# Interface edits in a nanobody designed against a Mesorhizobium DUF7673 family protein

The starting design is a 117-residue nanobody (VHH) modelled against a largely helical surface of its target, a DUF7673 family protein from Mesorhizobium. All structures are predictions, and each binding outcome is computed from the modelled interface rather than measured.

Target sequence: MTRIEHEQPTFAADCLAVVRLFLVAEQDTSASRVVTNFLPAWWNAGSLGGFDPTDLWHLDHCNTNDVVGLISLIGETRFYPDAFEPRDRVVARIRTWRPHVSGGLEH

Starting binder sequence: QVQLQESGGGLVQAGGSLRLSCKASGILFSRSLTTWYRQAPGKERELVALIYSESFKNTVDSVKGRFTISRDNVQNTVYLEMNNLKPEDTAVYYCNAAPLDTDREYWGQGTQVTVSS

In silico complex, binder last:
């Protein structure tokens, strides 16, 4: 598939955007705080809290594009974060970021 | 020159096992997202498994518990271990690599897996 024939990113490019965001989430920066708000919302916004779109103002252009890629992937695949890593690891990350949550970690 | 070479396919009885390998030159799997896809005749290519690291890897639900993806960084090789094979697993299996620091992705030529009942 050539770049001229397809103006949307490939599935691999969107998955790589997810990889980059997970790497950002492991840092301790303002950008990583934005990503750590997104992952719980992706898992269960009703129980774990939603994502504020103005948080994107704290991201540089590259990280913002990665969030766009992740949103595209969610819309097209209906994947949850445990498509990319084991569920127990997803839950462990969320408990680290939301230590006060008593529910919403099940799917 | 980047090259991906799949191997390990073949004909196997239902319930049997195979291990597919994807060996790369020109890129490092340790710095890439690697994905296995499969395509059966008359069907669209579908995701089977992906790996970026030991903590960022998974398989799709239809093969969960039967297939395992792993990587050997010294040999620069990604593996797909397939156990308890079923006739519906019959397909050409493709390795794809997308290095983290480029906009490019690379494909192998595919290896045939045929599961007889």
């Amino acid at each position: 598939m050539t770049r001229i024939e397809h103006e949307q990113p490939t599935f691999a490019a969107d998955c790589l955007a997810v990889v980059r965001l997970f790497l950002v989430a492991e840092q301790d920066t303002s950008a990583s705080r934005v990503v750590t708000n997104f992952l719980p919302a992706w898992w269960n916004a009703g129980s774990l809290g939603g994502f504020d779109p103005t948080d994107l103002w704290h991201l540089d252009h590259c990280n913002t594009n990665d969030v766009v890629g992740l949103i595209s992937l969610i819309g097209e695949t209906r994947f949850y974060p445990d498509a990319f890593e084991p569920r127990d690891r997803v839950v462990a990350r969320i408990r680290t970021w939301r230590p006060h949550v008593s529910g919403g970690l099940e799917h | 020159q980047v090259q991906l070479q799949e191997s390990g396919g073949g004909l196997v009885q239902a319930g049997g096992s195979l291990r597919l390998s994807c060996k790369a030159s020109g890129i490092l799997f340790s710095r890439s997202l690697t994905t296995w896809y499969r395509q059966a005749p008359g069907k669209e290519r579908e995701l089977v498994a992906l790996i970026y690291s030991e903590s960022f890897k998974n398989t799709v639900d239809s093969v969960k518990g039967r297939f395992t993806i792993s990587r050997d960084n010294v040999q620069n090789t990604v593996y797909l271990e397939m156990n308890n094979l079923k006739p519906e697993d019959t397909a050409v299996y493709y390795c794809n690599a997308a290095p983290l620091d480029t906009d490019r992705e690379y494909w192998g030529q595919g290896t045939q897996v045929t599961v007889s009942s």

Numbering is sequential along each chain and follows no antibody scheme. In the binder's CDR2, Leu50, Tyr52 and Phe56 cover a hydrophobic patch formed by target Val18, Val19, Phe22 and Phe84. Binder Lys57 shares a main-chain hydrogen bond with target Phe84, and binder Asn58 bonds to the backbone of target Asp82 and Ala83.

Leu33 of CDR1 rests on target Cys15 and Leu16. Framework residues Tyr37 and Leu47 meet target Phe11, with Leu47 also reaching target Phe79. In CDR3, Leu100 lies against target Leu16 and Arg20, and Glu105 hydrogen-bonds to target Thr10. Each variant is built on, and compared with, the current lead, which is initially this design.

## 1. Variant p.Tyr52Met

The CDR2 edit p.Tyr52Met makes predicted binding much weaker and is not kept. Binder Tyr52 lies against target Val19, whereas the methionine variant cannot be placed reliably. Methionine is hydrophobic but flexible, so the position may need the broad, rigid face of a ring.

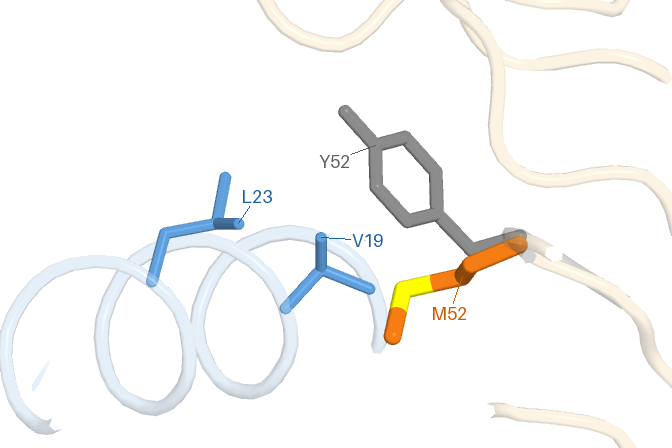
The p.Tyr52Met variant laid onto the earlier pose, with the old side chain gray, the new one orange, and target Val19 and Leu23 blue. Dashes in these pictures mark polar contacts in a single prediction; only those that persist from model to model count as bonds in the text.

## 2. Variant p.Glu105Arg

With p.Glu105Arg in CDR3, the modelled interaction gets far weaker. The original glutamate touches target Thr10 and hydrogen-bonds to it. Arginine is longer, oppositely charged and a donor instead of an acceptor, any of which could matter, but there is no dependable pose to inspect.

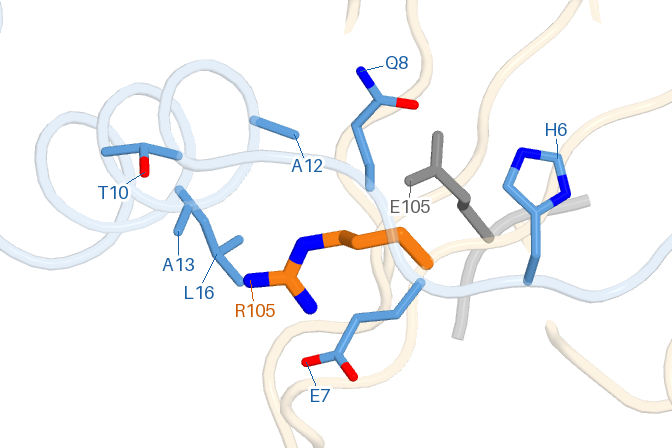
The p.Glu105Arg edit with nearby target residues, including Glu7, Gln8, Thr10 and Ala12.

## 3. Variant p.Tyr52Val

The edit p.Tyr52Val is predicted to weaken binding, and the starting design remains the current lead. Without the tyrosine that covers target Val19, the binder's placement is again uncertain. Neither short, branched valine nor flexible methionine replaces the ring, suggesting that hydrophobicity alone is insufficient.

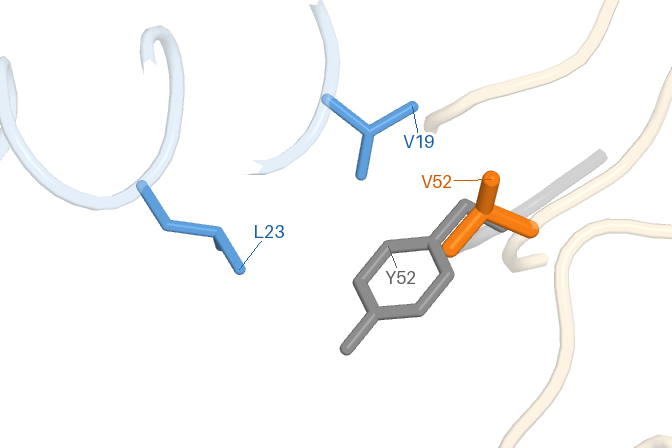
The p.Tyr52Val edit beside target Val19 and Leu23.

## 4. Variant p.Phe56Met, p.Asp103Arg

Together, p.Phe56Met and p.Asp103Arg leave predicted binding about the same, and the pair is not adopted. Binder Met56 retains target Val19 and Phe22 but gives up Val18 and Phe84, while binder Asn58 loses its packing on target Ala83 and Phe84. In CDR3, Asp103 has no consistent partner, and its replacement puts a positive charge near target Arg20. These contacts look unfavorable and do not explain the neutral result.

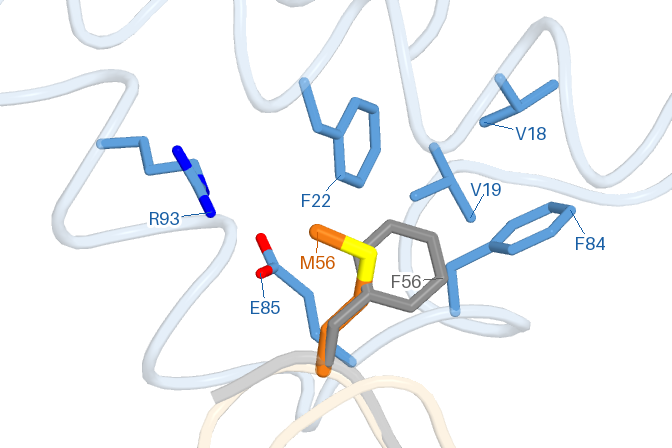
The p.Phe56Met edit among target residues including Val18, Val19, Phe22 and Phe84.

## 5. Variant p.Phe56Met, p.Asn58Ser, p.Leu100Ile

The combination of p.Phe56Met, p.Asn58Ser and p.Leu100Ile is predicted to stabilize the complex and becomes the current lead. Binder Met56 again covers only target Val19 and Phe22. Binder Ser58 keeps the hydrogen bond to the backbone of target Asp82, drops the one to Ala83, and nestles against Ala83, Phe84 and Glu85. Binder Ile100 trades target Leu16 for Val19 while staying on Arg20. The compact serine may fit the target backbone more closely, but no single edit can be credited.

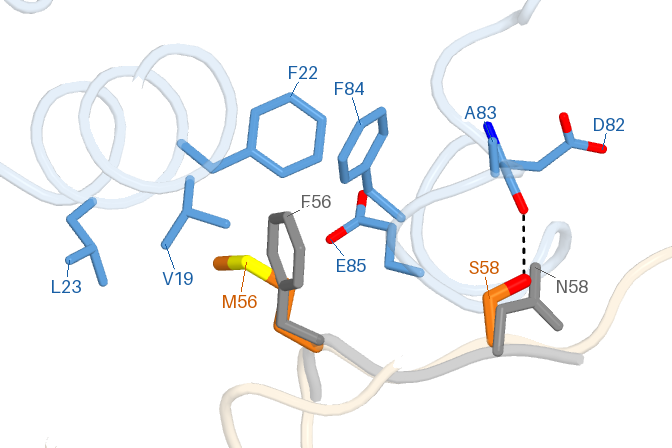
The p.Phe56Met and p.Asn58Ser edits with target Val19, Phe22, Leu23 and Asp82 through Glu85.

## 6. Variant p.Leu50Ile, p.Ser55Asn, p.Glu105Leu

After p.Leu50Ile, p.Ser55Asn and p.Glu105Leu, predicted binding is much weaker. In the current lead, binder Leu50 meets target Phe84, binder Ser55 touches target Arg89 and bonds to it through the main chain, and binder Glu105 only grazes target Ala12. Altered branching or added bulk could disturb CDR2, but the variant has no trustworthy pose and the cause is unresolved.

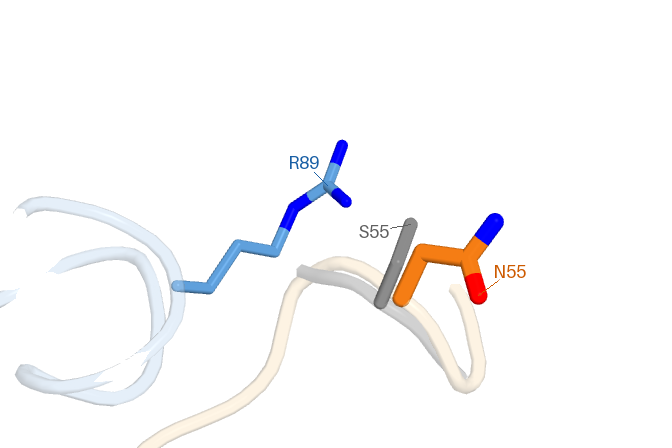
The p.Ser55Asn edit laid onto the earlier pose, beside target Arg89.

## 7. Variant p.Lys57Phe

The single edit p.Lys57Phe is predicted to strengthen binding and is carried forward. Binder residue 57 preserves its main-chain hydrogen bond with target Phe84, and the new ring additionally rests on target Pro86. Aromatic faces pair well with proline rings, so this added contact is the likely source of the gain.

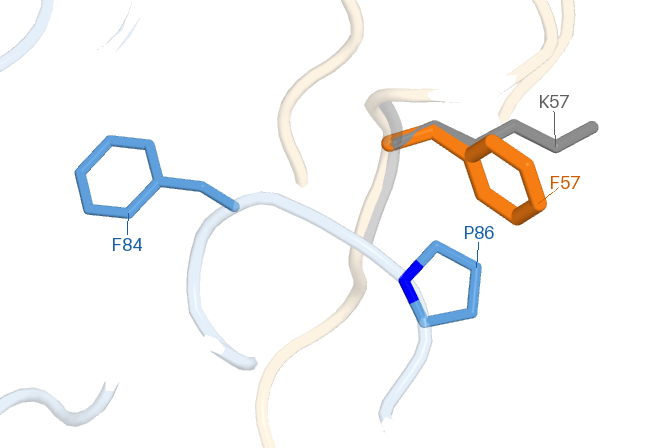
The p.Lys57Phe edit with target Phe84 and Pro86.

## 8. Variant p.Leu33Pro, p.Leu50Pro, p.Tyr52Trp

Introducing p.Leu33Pro, p.Leu50Pro and p.Tyr52Trp is predicted to destabilize the complex severely. The replaced residues collectively cover target Cys15, Leu16, Val19, Leu23 and Phe84, and no reliable arrangement emerges without them. Prolines restrict the backbone and remove its amide hydrogens, which may distort the binding surface. The tryptophan cannot be judged separately.

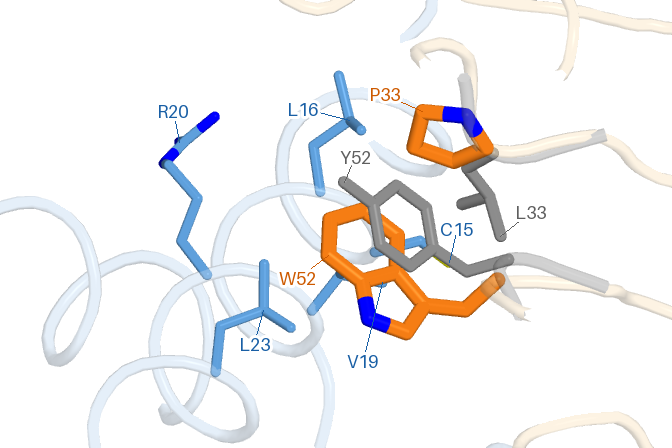
The p.Tyr52Trp and p.Leu33Pro edits laid onto the earlier pose, with target Cys15, Leu16, Val19, Arg20 and Leu23.

## 9. Variant p.Met56Phe, p.Ile100Leu

When p.Met56Phe and p.Ile100Leu restore two starting residues, the modelled interaction gets much weaker. The pose shifts, with binder Phe56 leaving target Phe22 to contact Cys15, Val18, Val19 and Phe84. Binder Leu100 touches target Val19 and Leu23 but lacks isoleucine's packing and backbone hydrogen bond with target Arg20. Binder Leu33, Tyr52 and Ser55 also lose contacts. Methionine and isoleucine, taken as a pair, appear to hold this design in better register.

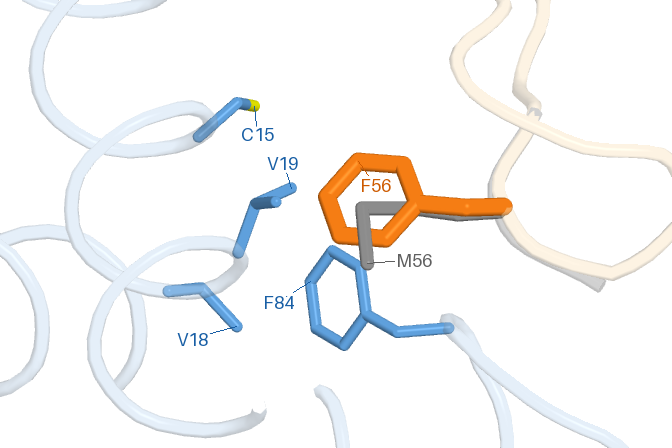
The p.Met56Phe edit with target Cys15, Val18, Val19 and Phe84, the old binder laid onto the new pose.

## 10. Variant p.Leu50Ile, p.Phe57Leu, p.Glu105Val

The edits p.Leu50Ile, p.Phe57Leu and p.Glu105Val are predicted to weaken binding greatly. Beforehand, binder Leu50 and Phe57 rest on target Phe84 and Pro86, respectively, and binder Glu105 skims target Pro9 and Ala12. Afterward, the placement is uncertain. Losing the aromatic ring may contribute, although variant 6 fares similarly with that ring intact and also combines Ile50 with a nonpolar residue 105.

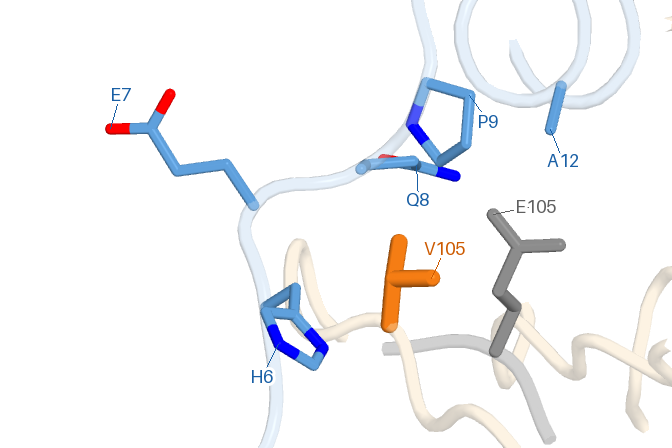
The p.Glu105Val edit near target His6, Glu7, Gln8, Pro9 and Ala12.

## 11. Variant p.Pro99Glu, p.Asp103Glu

With p.Pro99Glu and p.Asp103Glu in CDR3, predicted binding is stronger, and this variant becomes the current lead. Binder residue 99 only brushes target Leu16 in either form. Binder Glu103, unlike the unengaged aspartate, lies along target Leu16 and forms a salt bridge with Arg20. Its extra methylene plausibly supplies the reach, though removing the proline could also reshape the loop.

Elsewhere, binder Met56 gains target Leu23, binder Ile100 moves from target Val19 to Leu16, and binder Leu33 releases that same leucine.

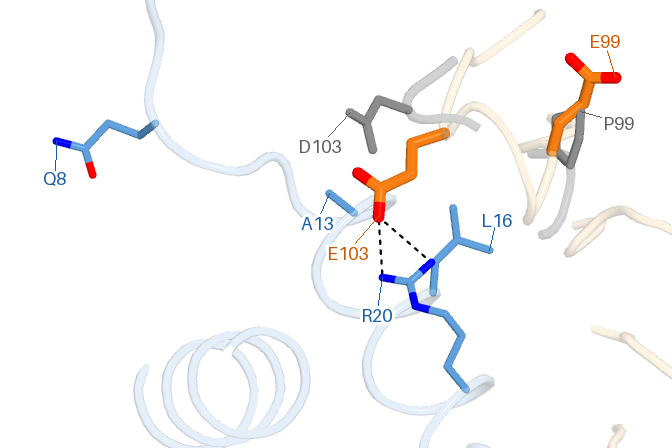
The p.Asp103Glu and p.Pro99Glu edits with target Gln8, Ala13, Leu16 and Arg20.

## 12. Variant p.Leu33Pro

On its own, p.Leu33Pro is predicted to destabilize the complex markedly. Binder Leu33 spans target Cys15 and Val19, whereas the proline meets target Phe11, Ala12 and Cys15 in a different binding pose. Leucine's reach, or its less constrained backbone, probably helps seat CDR1 on this helix.

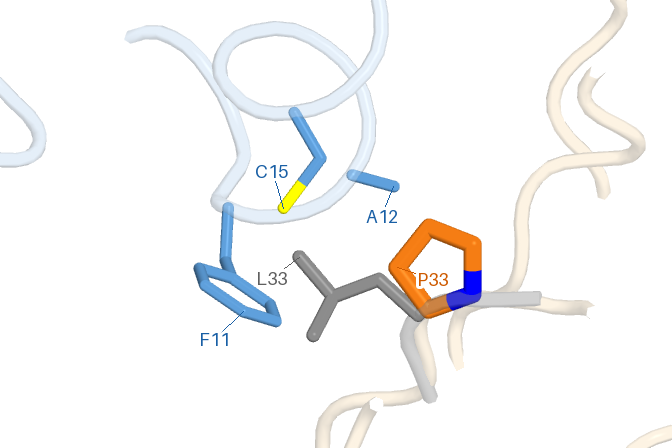
The p.Leu33Pro edit with target Phe11, Ala12 and Cys15, the old binder laid onto the new pose.

## 13. Variant p.Ser58Pro, p.Glu99Asp

Pairing p.Ser58Pro with p.Glu99Asp makes the modelled interaction far weaker. Binder Pro58 lacks serine's hydrogen bond to target Asp82 and sits on Phe79 and Ala83, away from Phe84. Binder Asp99 loses the faint contact with target Leu16. The pose shifts, separating binder Leu50 from target Phe84. Proline's inability to donate a hydrogen bond is a plausible cause, but the edits are not separated.

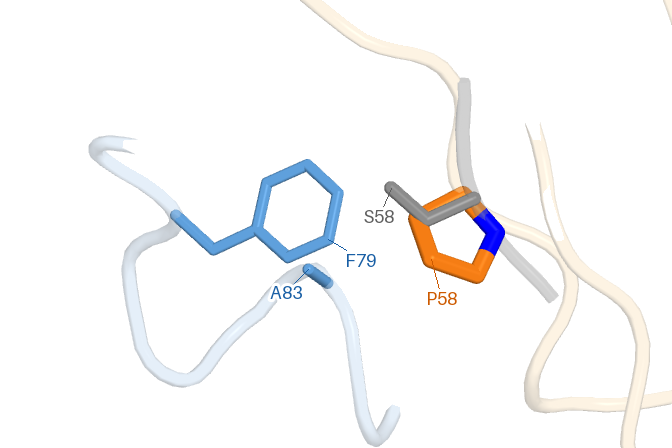
The p.Ser58Pro edit with target Phe79 and Ala83, the old binder laid onto the new pose.

## 14. Variant p.Tyr52Gly, p.Phe57Asp, p.Ile100Val

Following p.Tyr52Gly, p.Phe57Asp and p.Ile100Val, predicted binding is much weaker. In a shifted pose, binder Gly52 no longer covers target Val19 and Leu23, and binder Asp57 holds neither target Phe84 nor Pro86. Binder Val100 loses target Arg20 and merely grazes Leu16 and Val19. All three edits remove nonpolar surface, which probably leaves too little to anchor the loops.

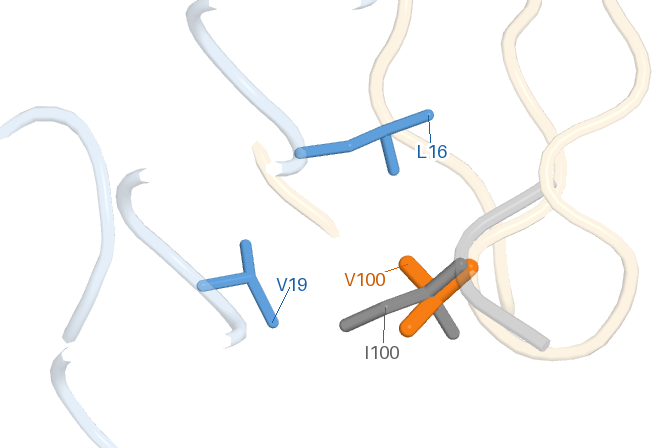
The p.Ile100Val edit with target Leu16 and Val19, the old binder laid onto the new pose.

## 15. Variant p.Leu50Phe, p.Phe57Trp

Enlarging two side chains through p.Leu50Phe and p.Phe57Trp is predicted to weaken binding. Binder Phe50 keeps target Phe84 and adds Phe11, Cys15 and Phe79, but the pose moves. Binder Trp57 loses both the main-chain bond to target Phe84 and the contact with Pro86. The extra bulk seems to gain local packing at the expense of CDR2 alignment.

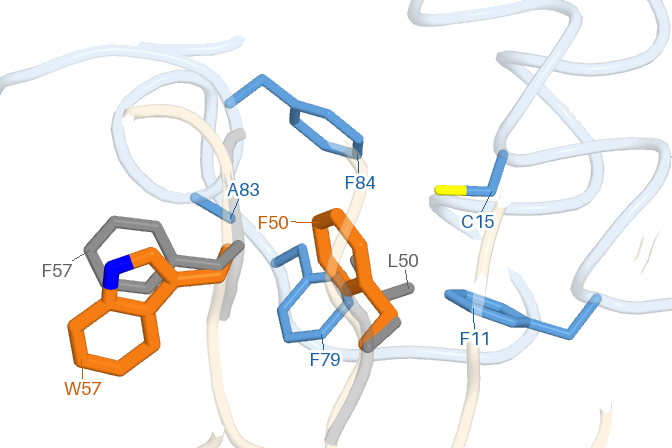
The p.Leu50Phe and p.Phe57Trp edits with target Phe11, Cys15, Phe79, Ala83 and Phe84, the old binder laid onto the new pose.

## 16. Variant p.Ser55Arg, p.Phe57Lys

With p.Ser55Arg and p.Phe57Lys, the modelled interaction gets weaker. Binder Arg55 still touches target Arg89, as serine does, but brings a like charge beside it. Binder Lys57 keeps the backbone bond to target Phe84 while losing Pro86, reversing the edit of variant 7. Both repulsion and lost packing may contribute.

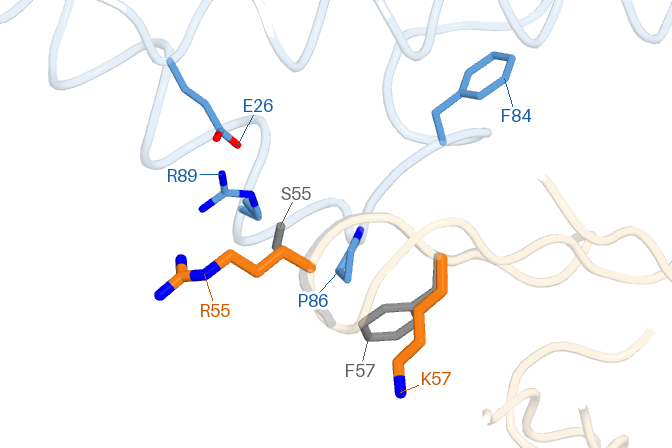
The p.Ser55Arg and p.Phe57Lys edits with target Glu26, Phe84, Pro86 and Arg89.

## 17. Variant p.Leu33Arg, p.Phe57Tyr, p.Ser58Ile

The set p.Leu33Arg, p.Phe57Tyr and p.Ser58Ile is predicted to destabilize the complex greatly. The binder adopts another pose, its Arg33 leaving target Cys15 and Val19 for a salt bridge with target Asp82. Binder residues 57 and 58 move from around target Phe84 toward Phe11 and Ala12. A charge on the nonpolar helix face may drive the rearrangement, though the other edits could too.

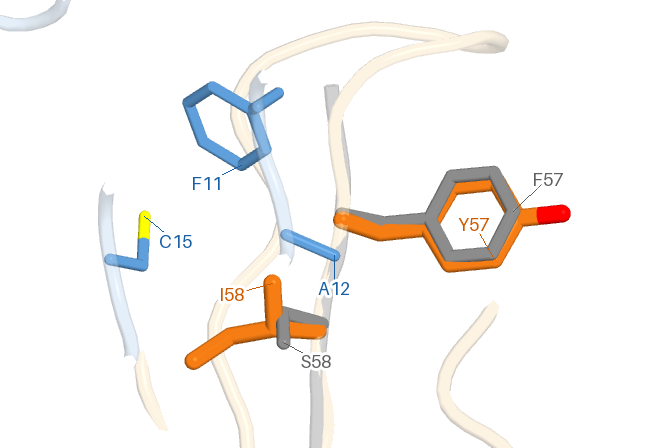
The p.Ser58Ile and p.Phe57Tyr edits with target Phe11, Ala12 and Cys15, the old binder laid onto the new pose.

## 18. Variant p.Ser55Arg, p.Ser58His

Combining p.Ser55Arg with p.Ser58His leaves predicted binding far weaker. Binder Arg55 only skims target Arg89 and its neighbors, where serine sits snugly. Binder His58 retains the bond to target Asp82 and the contact with Ala83, but not Phe84. The hydrogen bond alone thus seems insufficient, and small size may matter at either position or both.

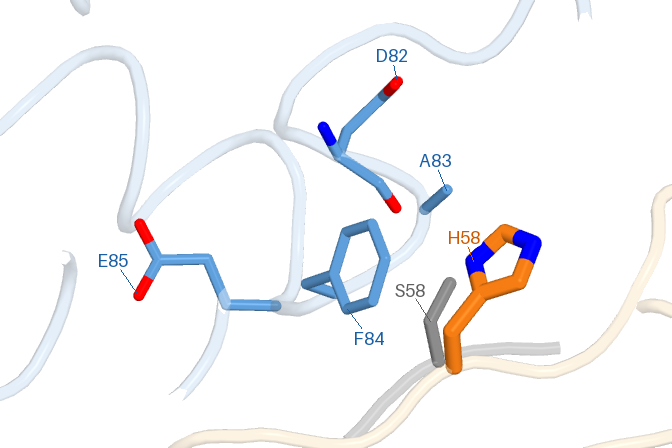
The p.Ser58His edit with target Asp82, Ala83, Phe84 and Glu85.

## 19. Variant p.Met56Val

The edit p.Met56Val is predicted to weaken binding sharply and is not kept. Binder Met56 lies across target Val19, Phe22 and Leu23, while valine makes only glancing contact with target Val19, Phe22 and Phe84. Since nothing else is edited, the likely explanation is that valine is too short for this patch.

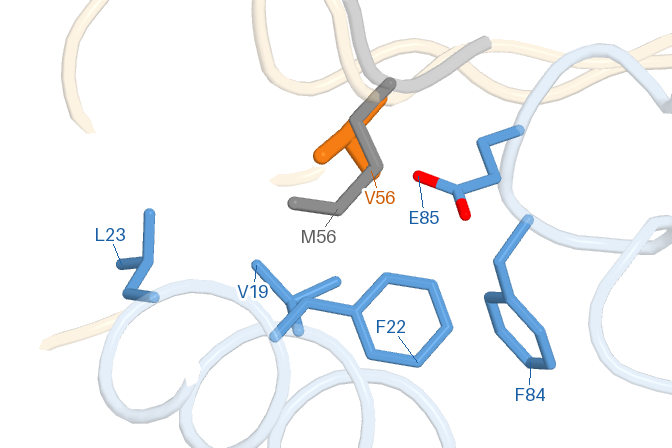
The p.Met56Val edit with target Val19, Phe22, Leu23, Phe84 and Glu85.

## The final design and what the predictions favor

Variant 11 is the best design overall, with a confidently modelled interface and much stronger predicted binding than the start. It carries p.Phe56Met, p.Lys57Phe, p.Asn58Ser, p.Pro99Glu, p.Leu100Ile and p.Asp103Glu.

Final binder sequence: QVQLQESGGGLVQAGGSLRLSCKASGILFSRSLTTWYRQAPGKERELVALIYSESMFSTVDSVKGRFTISRDNVQNTVYLEMNNLKPEDTAVYYCNAAEIDTEREYWGQGTQVTVSS

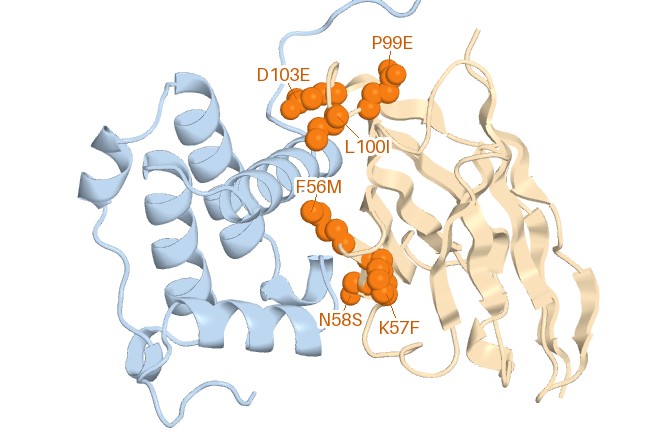
The whole final complex, with the target pale blue, the binder pale orange, and side chains that differ from the start as orange spheres.

The predictions favor well-fitted nonpolar cover for the target helix from Cys15 to Leu23. Single edits support leucine at binder position 33, tyrosine at 52 and a long side chain, methionine, at 56. They also support phenylalanine at binder position 57, which reaches target Pro86 while its backbone bonds to target Phe84. Binder Tyr37, Leu47 and Leu50 complete the surface against target Phe11, Phe79 and Phe84, respectively.

With less certainty, because the edits come in groups, the models favor a small hydrogen-bond donor at binder position 58 for the backbone of target Asp82, and a small neutral residue at 55 beside target Arg89. In CDR3, they favor Ile100 against target Leu16 and Arg20, with an acid at binder position 103 long enough to pair with that arginine.

The predictions argue against proline at binder position 33, and probably at 50 and 58, and against shortening residue 52 or 56. Added bulk at 50, 57 or 58, positive charge near target Arg89, and replacement of binder Glu105 all accompany weaker predicted binding. New contacts that come with a displaced pose are also best avoided, since every variant that visibly moves the binder is predicted to bind less well.